A nanobody against the universal stress protein UspA from Haloferacales

The surface this nanobody covers lies near the C-terminus of UspA, where a helix runs through a short loop into a strand and a proline-rich tail. It offers hydrophobic side chains and exposed backbone, with charged residues around the edge.

Target sequence: MAYDRIVVATEGSPCANRGVERAIDLAAESGATVHAVYVVDQGIGRPGDWDIVVERQEAEGEDALDTVGDMGAEAGVEVEKHLRRGQPAEQIVGFTEGIDADLIVMGTCGRSGFDRFRHAGSTTERVLRRSSVPVLAVPPDEST

Starting nanobody, numbered sequentially along the chain: EVQLVESGGGLVQAGGSLRLSCVASGITLSTLQSAWYRQPPGNERDWVATIFRSNTIYADSVKGRFTVSRDNAKNTLYLQMNSLEPEDTATYYCWDFVSDIWGQGTLVTVSS

The predicted pose of the binder on its target:
């Protein structure tokens, strides 16, 4: 099976990088384009200083997407960068459907010391439950 | 106690077949996602196959030769490995998304 368009969701964390690496490997093998997506999460209940918070998150997102672009270039894989705003799972699924992508790849934080990165209840779990397109969740590197 | 236990590894000649099993205890295997990974000697752990509800996704190196499946009644994940090649030599691990645990692995050695 060959992939044409692979969506990878990134938040710029080390956990997300494992997913990015996997997506790039798959794309290199199949000749697919990687669509890197960063979602500026406006959260539940919007803050009153929206312009400032959004601009900072957008800058962080652009940096994260540039990193994915660099990783793709090193591997000879075409990367398209996409900055989205809204609820992460909804934006990831909607974007994937909008471009008729073949696969979603997402890195996850495992049982790290950060409770907020557990799998259950995460953006990754929400994408897995909602997507009509196959989703590959990539655990962090377990080895040393 | 929650654990995943792989079995079915062993020594096989190239071109042969093996079926690996991963039995879960203390949990029900997730309907969300479970996967097989492998670690070749001296190398990093590498993805093999993922089962996600009714979907299966394979690494390109094993597509058409390996089949991942799940038996809910036995709470077991399987990996059917056909047309084995020496490059398939590795310790094979199963992983479950919801529990986020790994098994201890089962060694597969493919001789030429």
């Amino acid at each position: 099976m060959a992939y044409d368009r692979i969506v990878v969701a990134t938040e710029g964390s080390p956990c997300a990088n494992r997913g990015v690496e996997r997506a790039i490997d798959l794309a290199a093998e199949s000749g697919a384009t990687v669509h890197a997506v960063y979602v500026v999460d406006q959260g539940i209940g919007r803050p009153g200083d929206w312009d400032i918070v959004v601009e900072r998150q957008e800058a962080e997102g652009e940096d994260a997407l540039d990193t994915v672009g660099d990783m793709g270039a090193e591997a000879g894989v075409e990367v398209e960068k996409h900055l989205r705003r809204g609820q992460p799972a909804e934006q990831i699924v909607g974007f994937t459907e909008g471009i008729d992508a073949d696969l979603i790849v997402m890195g996850t934080c495992g049982r790290s010391g950060f409770d907020r990165f557990r799998h259950a209840g995460s953006t990754t779990e929400r994408v897995l439950r909602r997507s009509s397109v196959p989703v590959l969740a990539v655990p962090p590197d377990e080895s040393t | 106690e929650v654990q995943l236990v792989e079995s079915g590894g062993g020594l096989v000649q190239a071109g042969g077949s093996l079926r690996l099993s991963c039995v879960a205890s203390g949990i029900t295997l997730s309907t969300l996602q479970s996967a097989w990974y492998r670690q070749p000697p001296g190398n990093e752990r590498d993805w093999v196959a993922t089962i996600f509800r009714s979907n299966t996704i394979y690494a390109d190196s094993v597509k058409g030769r390996f089949t991942v499946s799940r038996d809910n009644a036995k709470n077991t994940l399987y990996l059917q490995m056909n047309s084995l090649e020496p490059e398939d030599t590795a310790t094979y691990y199963c992983w479950d998304f919801v529990s986020d645990i790994w098994g201890q692995g089962t060694l597969v050695t493919v001789s030429s």

All structures and binding outcomes here come from computed models of the complex, and none is measured. Each mutant is compared with the parent sequence, meaning the best design up to that point. Mutations are always in the binder.

The first mutant is Ile57Val + Trp95Leu. Ile57 in CDR2 rests against the target's Leu136, and Trp95 in CDR3 against its Pro139. The pair is predicted to weaken affinity greatly, and the model cannot place the binder reliably. Both mutations shrink a hydrophobic side chain, which may leave the strand and tail poorly covered, though their effects cannot be separated.

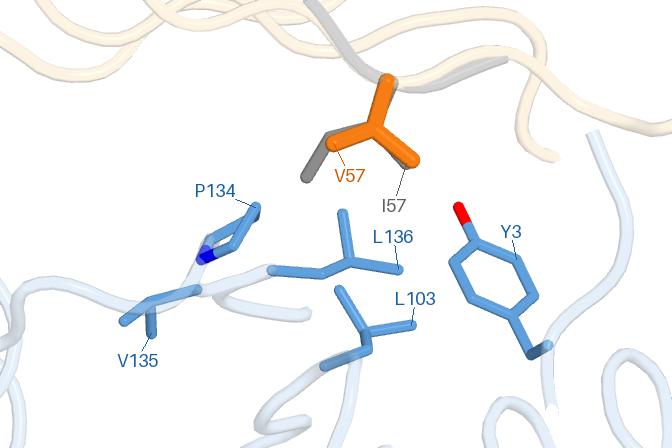
Ile57Val overlaid on the parent's pose near target Pro134, Val135 and Leu136, with the old side chain gray, the new one orange and target residues blue. Here and below, any dashes link polar atoms that lie close in one sampled model; the discussion ignores those that don't recur across predictions.

Ile101Pro changes a CDR3 residue that has no consistent contact with the target. With it in place, the binder is predicted to outperform the parent sequence, and the mutation is carried forward. Pro101 makes no lasting contact either, and neighboring Asp100 loses its packing on target Gly110 and its hydrogen bond to the Arg111 backbone. The contacts do not explain the gain, though proline may stiffen the loop in a useful shape.

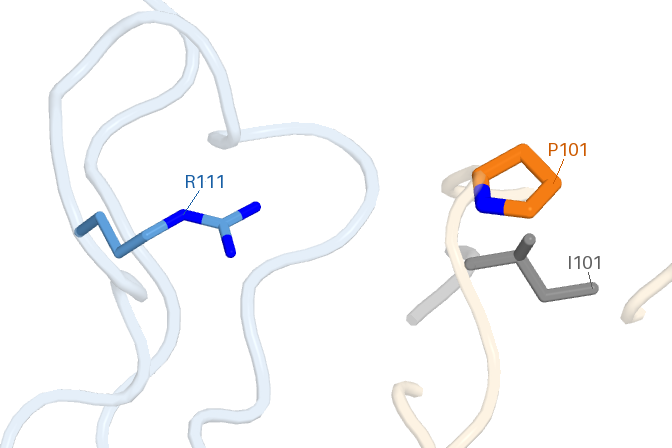
Ile101Pro beside target Arg111.

Gln33Val + Arg53Lys alters two residues that hydrogen bond to target backbone. Gln33 in CDR1 bonds to Val135 and Ala137 and lies against Leu136 and Ala137, while Arg53 in CDR2 bonds to Leu128 and Ser131. The mutations leave a far weaker predicted binder, with no dependable binding position. Valine has no polar side chain, and lysine is shorter than arginine and offers fewer donors, so either could break the pairing with the backbone.

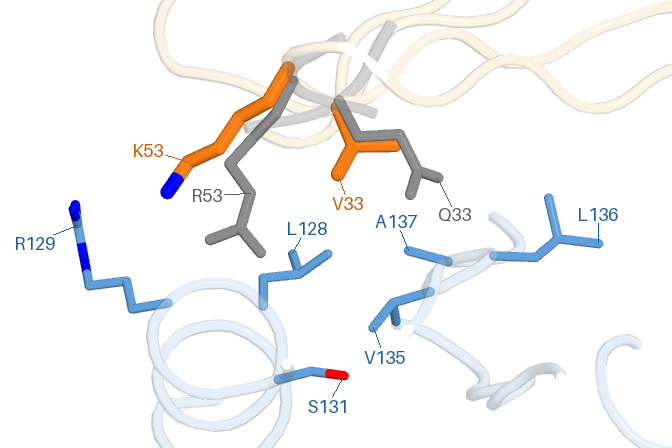
Gln33Val + Arg53Lys overlaid on the parent's pose, with target Leu128, Ser131, Val135 and Ala137.

In Thr50Leu + Ser99Asn, the original Thr50 in CDR2 sits against target Leu136, while Ser99 in CDR3 has no regular partner. Built from the parent sequence, this mutant is predicted to be much the weaker binder, and its placement becomes uncertain. Leucine may be too bulky for the space beside Leu136, but a change in CDR3 shape from Asn99 is also possible.

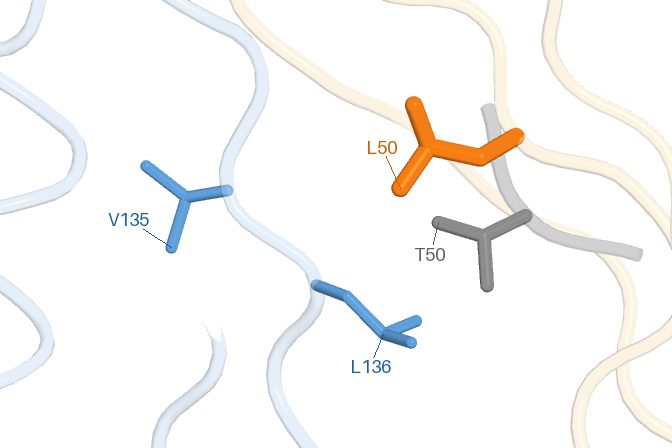
Thr50Leu next to target Val135 and Leu136.

Phe52Trp + Val98Asp pairs a CDR2 residue lying on target Leu128, Pro134 and Val135 with a CDR3 residue that has no stable contact. Set against the parent sequence, its computed binding is superior, and both mutations are kept. Trp52 retains those partners, reaches Ser131 and Val133, and hydrogen bonds to the Leu128 backbone. Binder Leu32 also gains contact with target Glu125, and binder Gln33 with Leu128. Asp98 stays clear of the target. The larger ring and its NH donor seem well suited to the junction of helix and strand, although this mutant alone cannot assign the credit.

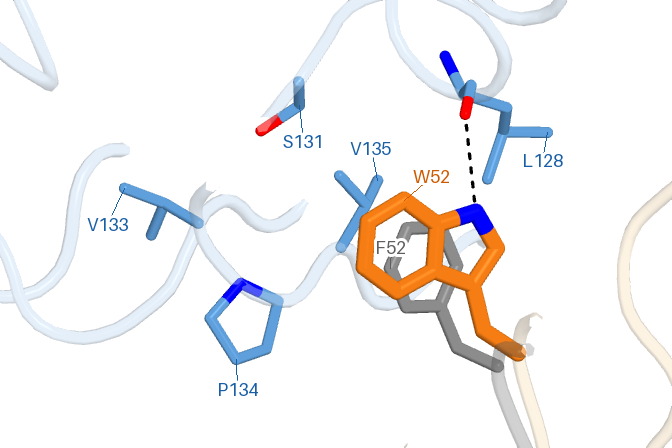
Phe52Trp among target Leu128, Ser131, Val133, Pro134 and Val135.

Phe97His replaces a CDR3 ring that lies against target Thr108, Thr124, Glu125 and Leu128. It is predicted to weaken affinity sharply, and no trustworthy arrangement of the complex emerges. Histidine keeps a ring but makes it polar, and burying its nitrogens beside Leu128 without suitable partners is probably costly.

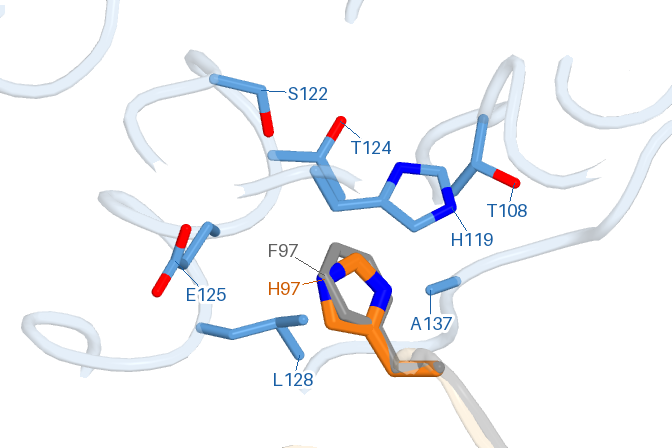
Phe97His overlaid on the parent's pose, with target Thr108, Thr124, Glu125 and Leu128.

Leu32Ile + Thr50Asn changes the CDR1 residue resting on target Glu125 and Arg129, along with the threonine against Leu136. With both in place, the binder falls far below the parent sequence in the prediction and has no well-defined position. Isoleucine branches nearer the backbone and may fit the helix less well, while asparagine brings a polar amide up to a leucine. Either could be responsible.

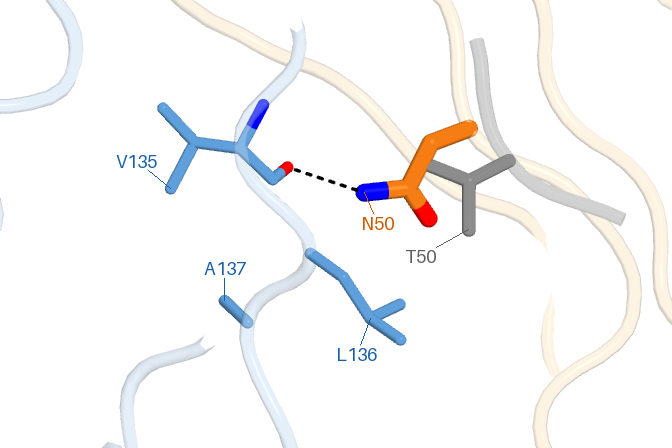
Thr50Asn beside target Val135, Leu136 and Ala137.

Arg53Gln acts on the residue that now hydrogen bonds to the target backbone at Leu128, Arg129 and Ser131. It leaves a weaker predicted binder. Gln53 only grazes Leu128, the hydrogen bonds are gone, and binder Trp102 loses contact with target Glu142. The end of a helix exposes carbonyl oxygens, which a long, positively charged arginine can likely cap better than a shorter, neutral glutamine.

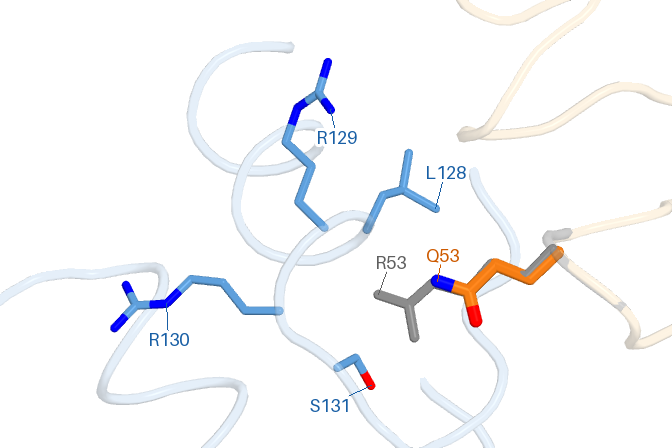
Arg53Gln near target Leu128, Arg129, Arg130 and Ser131.

Ile57Ser changes a side chain that, in the current parent, only brushes target Tyr3, Leu103, Pro134 and Val135. This mutant is predicted to be by far the weaker binder, and the model no longer settles on how it docks. Such light contacts hardly explain so large a loss. Isoleucine may shield this hydrophobic patch or support CDR2 in a way that a small, polar serine cannot.

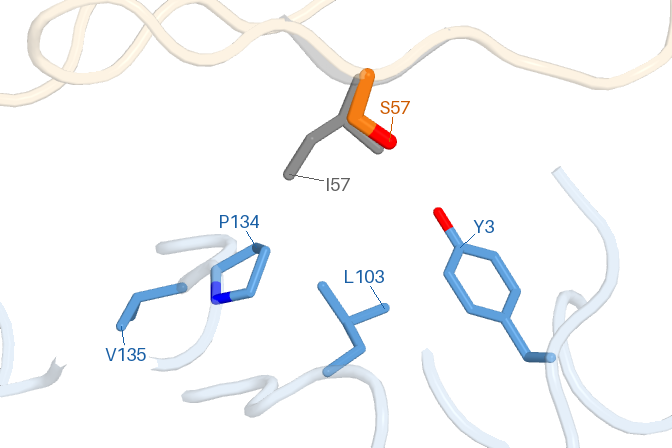
Ile57Ser overlaid on the parent's pose, with target Tyr3, Leu103, Pro134 and Val135.

Ile57Tyr puts a large aromatic residue in place of the same lightly engaged isoleucine. Against the parent sequence, its modelled binding is inferior. Tyr57 does settle on target Pro134, and new hydrogen bonds form from binder Arg45 to the backbone of target Asp141 and from binder Trp102 to that of Pro140 and Asp141. These additions do not account for the decline. The ring may shift the binder into a poorer overall fit, which would suggest that this position needs isoleucine's shape as well as hydrophobic bulk.

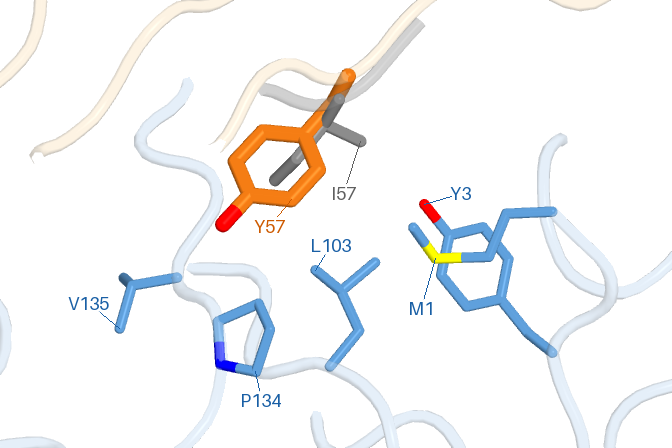
Ile57Tyr near target Met1, Tyr3, Leu103, Pro134 and Val135.

Leu32Arg + Pro101Thr replaces the leucine on target Glu125 and Arg129 and the proline that just skims Arg111. The combination is expected to reduce affinity severely, and the binder's position is left unresolved. Arg32 could in principle pair with Glu125, but it also brings positive charge toward Arg129, while Thr101 gives up proline's rigidity. Neither explanation is tested on its own.

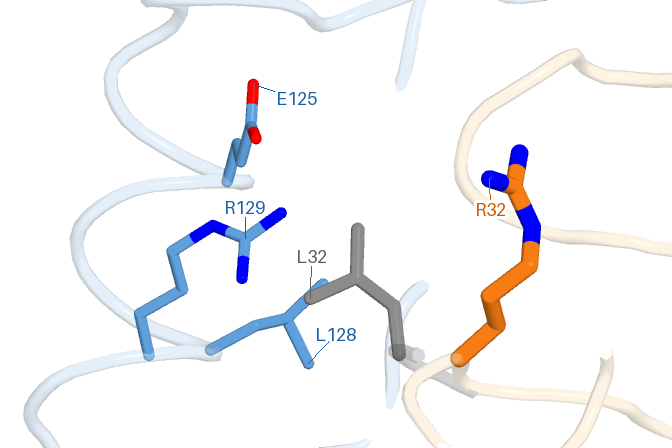
Leu32Arg overlaid on the parent's pose, with target Glu125, Leu128 and Arg129.

Trp52Tyr exchanges the ring that hydrogen bonds to the Leu128 backbone and covers target Leu128, Ser131, Val133, Pro134 and Val135. With tyrosine in place, the binder is predicted to underperform the parent sequence. Tyr52 bonds to the backbone of Leu128 and Ser131 but no longer packs against Ser131 or Val133, and binder Gln33 loses its contact with Leu128. An added hydrogen bond apparently does not make up for the smaller ring surface.

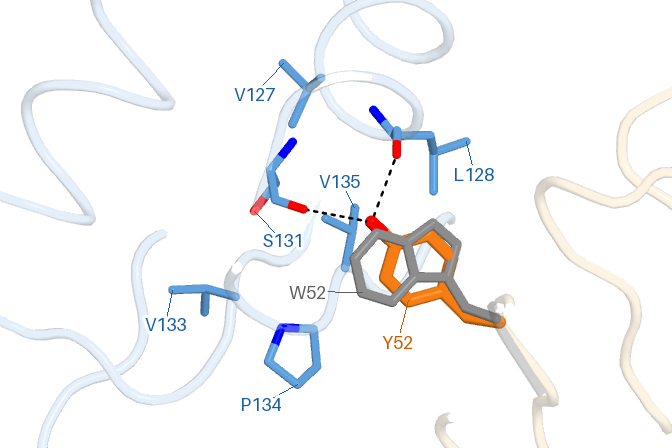
Trp52Tyr with target Leu128, Ser131, Val133, Pro134 and Val135.

Thr56Pro + Phe97Val combines a CDR2 position that has no persistent target contact with the ring on target Thr108, Thr124, Glu125 and Leu128. The mutations leave a stronger predicted binder, and both pass into the parent sequence. Pro56 has no lasting contact, and Val97 keeps only Leu128. Binder Leu32 also loses Glu125, and Trp52 loses its packing on Leu128 while keeping the hydrogen bond. These contacts give no reason for the gain. Proline may steady CDR2, or valine may let the binder seat more easily. Together with the histidine result, this suggests that nonpolar character matters more than a ring at position 97.

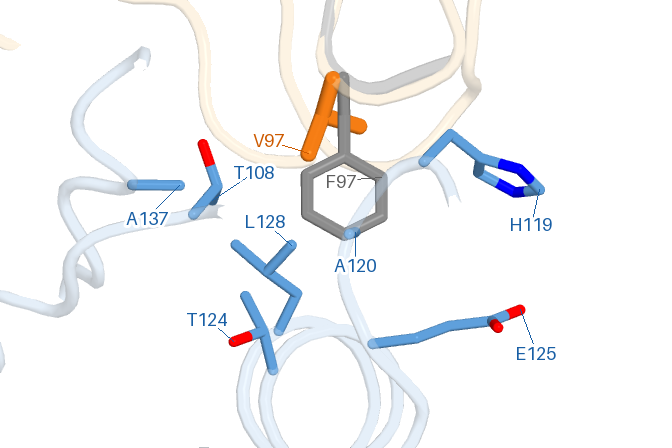
Phe97Val near target Thr108, Thr124, Glu125 and Leu128.

Trp52Phe restores the starting residue where tryptophan now bonds to the Leu128 backbone and lies across target Ser131, Val133, Pro134 and Val135. Built from the new parent sequence, this mutant is predicted to bind far more weakly. Phe52 touches Leu128, Pro134 and Val135, but loses the hydrogen bond and the reach to Ser131 and Val133. This single mutation isolates the value of tryptophan in this background, probably because it offers both a broad surface and a donor, whereas tyrosine offers less surface and phenylalanine also lacks the donor.

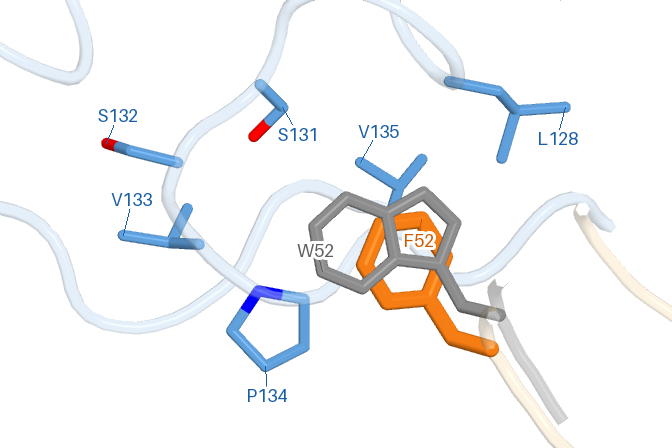
Trp52Phe with target Leu128, Ser131, Val133, Pro134 and Val135.

Thr50Val + Tyr58Arg changes the threonine against target Leu136 and a CDR2 tyrosine with no regular target partner. Compared with the parent sequence, its predicted binding is inferior. Val50 still meets Leu136, Arg58 finds no steady partner, and binder Trp47 gains contact with target Leu26. The contacts leave the decline unexplained. Valine nearly matches threonine in shape, so the cost may lie in the missing hydroxyl or in the loss of Tyr58's support within the nanobody.

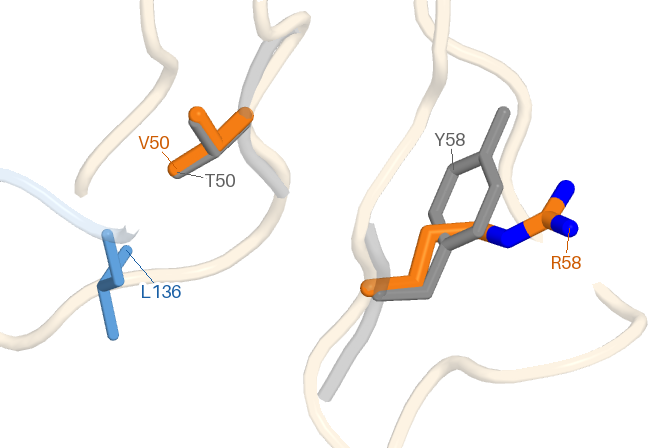
Thr50Val + Tyr58Arg, with target Leu136.

Trp52Phe + Asp100Gly replaces the tryptophan bonded to Leu128 and spread over the Ser131 to Val135 stretch, along with the CDR3 aspartate that lies against target Arg111 and forms a salt bridge with it. The pair is predicted to lower affinity greatly. Phe52 again touches only Leu128, Pro134 and Val135, Gly100 trades the salt bridge for a glancing contact with target Phe117, and binder Ile57 loses Pro134. Since Trp52Phe alone causes a large predicted loss, the worth of the salt bridge remains unknown.

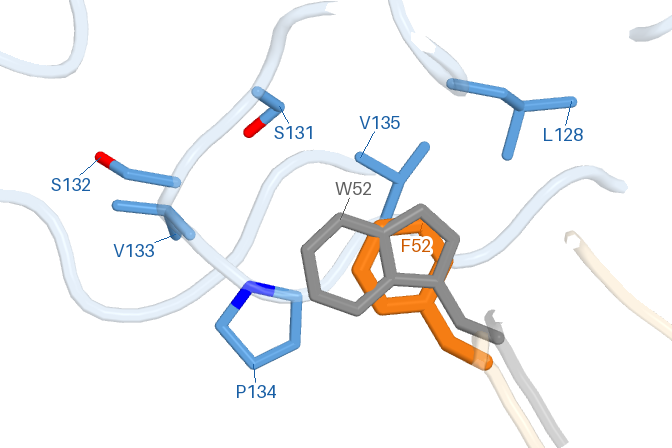
Trp52Phe beside the target's Leu128 and its Ser131 to Val135 stretch.

The best design overall carries Phe52Trp + Thr56Pro + Phe97Val + Val98Asp + Ile101Pro. It is predicted to bind far better than the starting nanobody, although its modelled interface is only moderately certain.

Final sequence: EVQLVESGGGLVQAGGSLRLSCVASGITLSTLQSAWYRQPPGNERDWVATIWRSNPIYADSVKGRFTVSRDNAKNTLYLQMNSLEPEDTATYYCWDVDSDPWGQGTLVTVSS

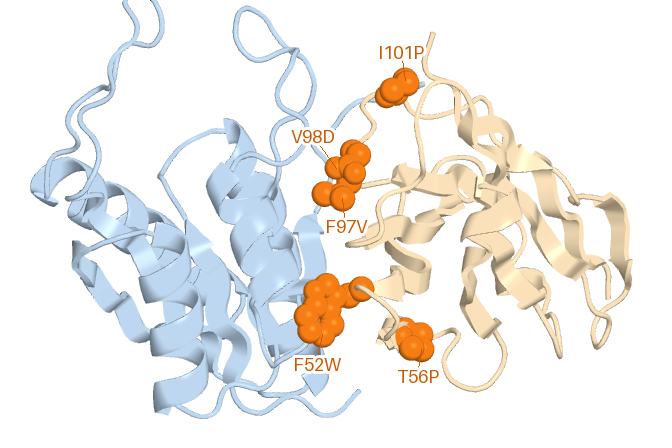
The final complex, with the target pale blue, the binder pale orange and side chains that differ from the start as orange spheres.

The predictions favor a binder that covers the target from Leu128 to Pro139 with well-fitted hydrophobic side chains and supplies donors to its exposed backbone. The clearest preferences are tryptophan at binder position 52, spanning the junction of helix and strand, and arginine at 53, capping the helix. Isoleucine is favored at 57 near target Pro134, and a nonpolar residue at 97 against target Leu128, where valine is enough. Proline is favored at 101, while Pro56 and Asp98 are supported only as members of pairs.

Binder Leu32 on the helix, Gln33 along the strand backbone, Thr50 on Leu136, Trp95 on Pro139 and Asp100 opposite Arg111 are sensible to keep, though each is changed only alongside another mutation. The framework adds untested contacts, from Tyr37 and Trp102 to target Pro139, Trp47 to Arg22 and Leu136, and Asp46 to Arg22 through a salt bridge. The predictions argue against smaller rings at 52, glutamine at 53, serine or tyrosine at 57 and histidine at 97, and against assuming that more contacts make a better design.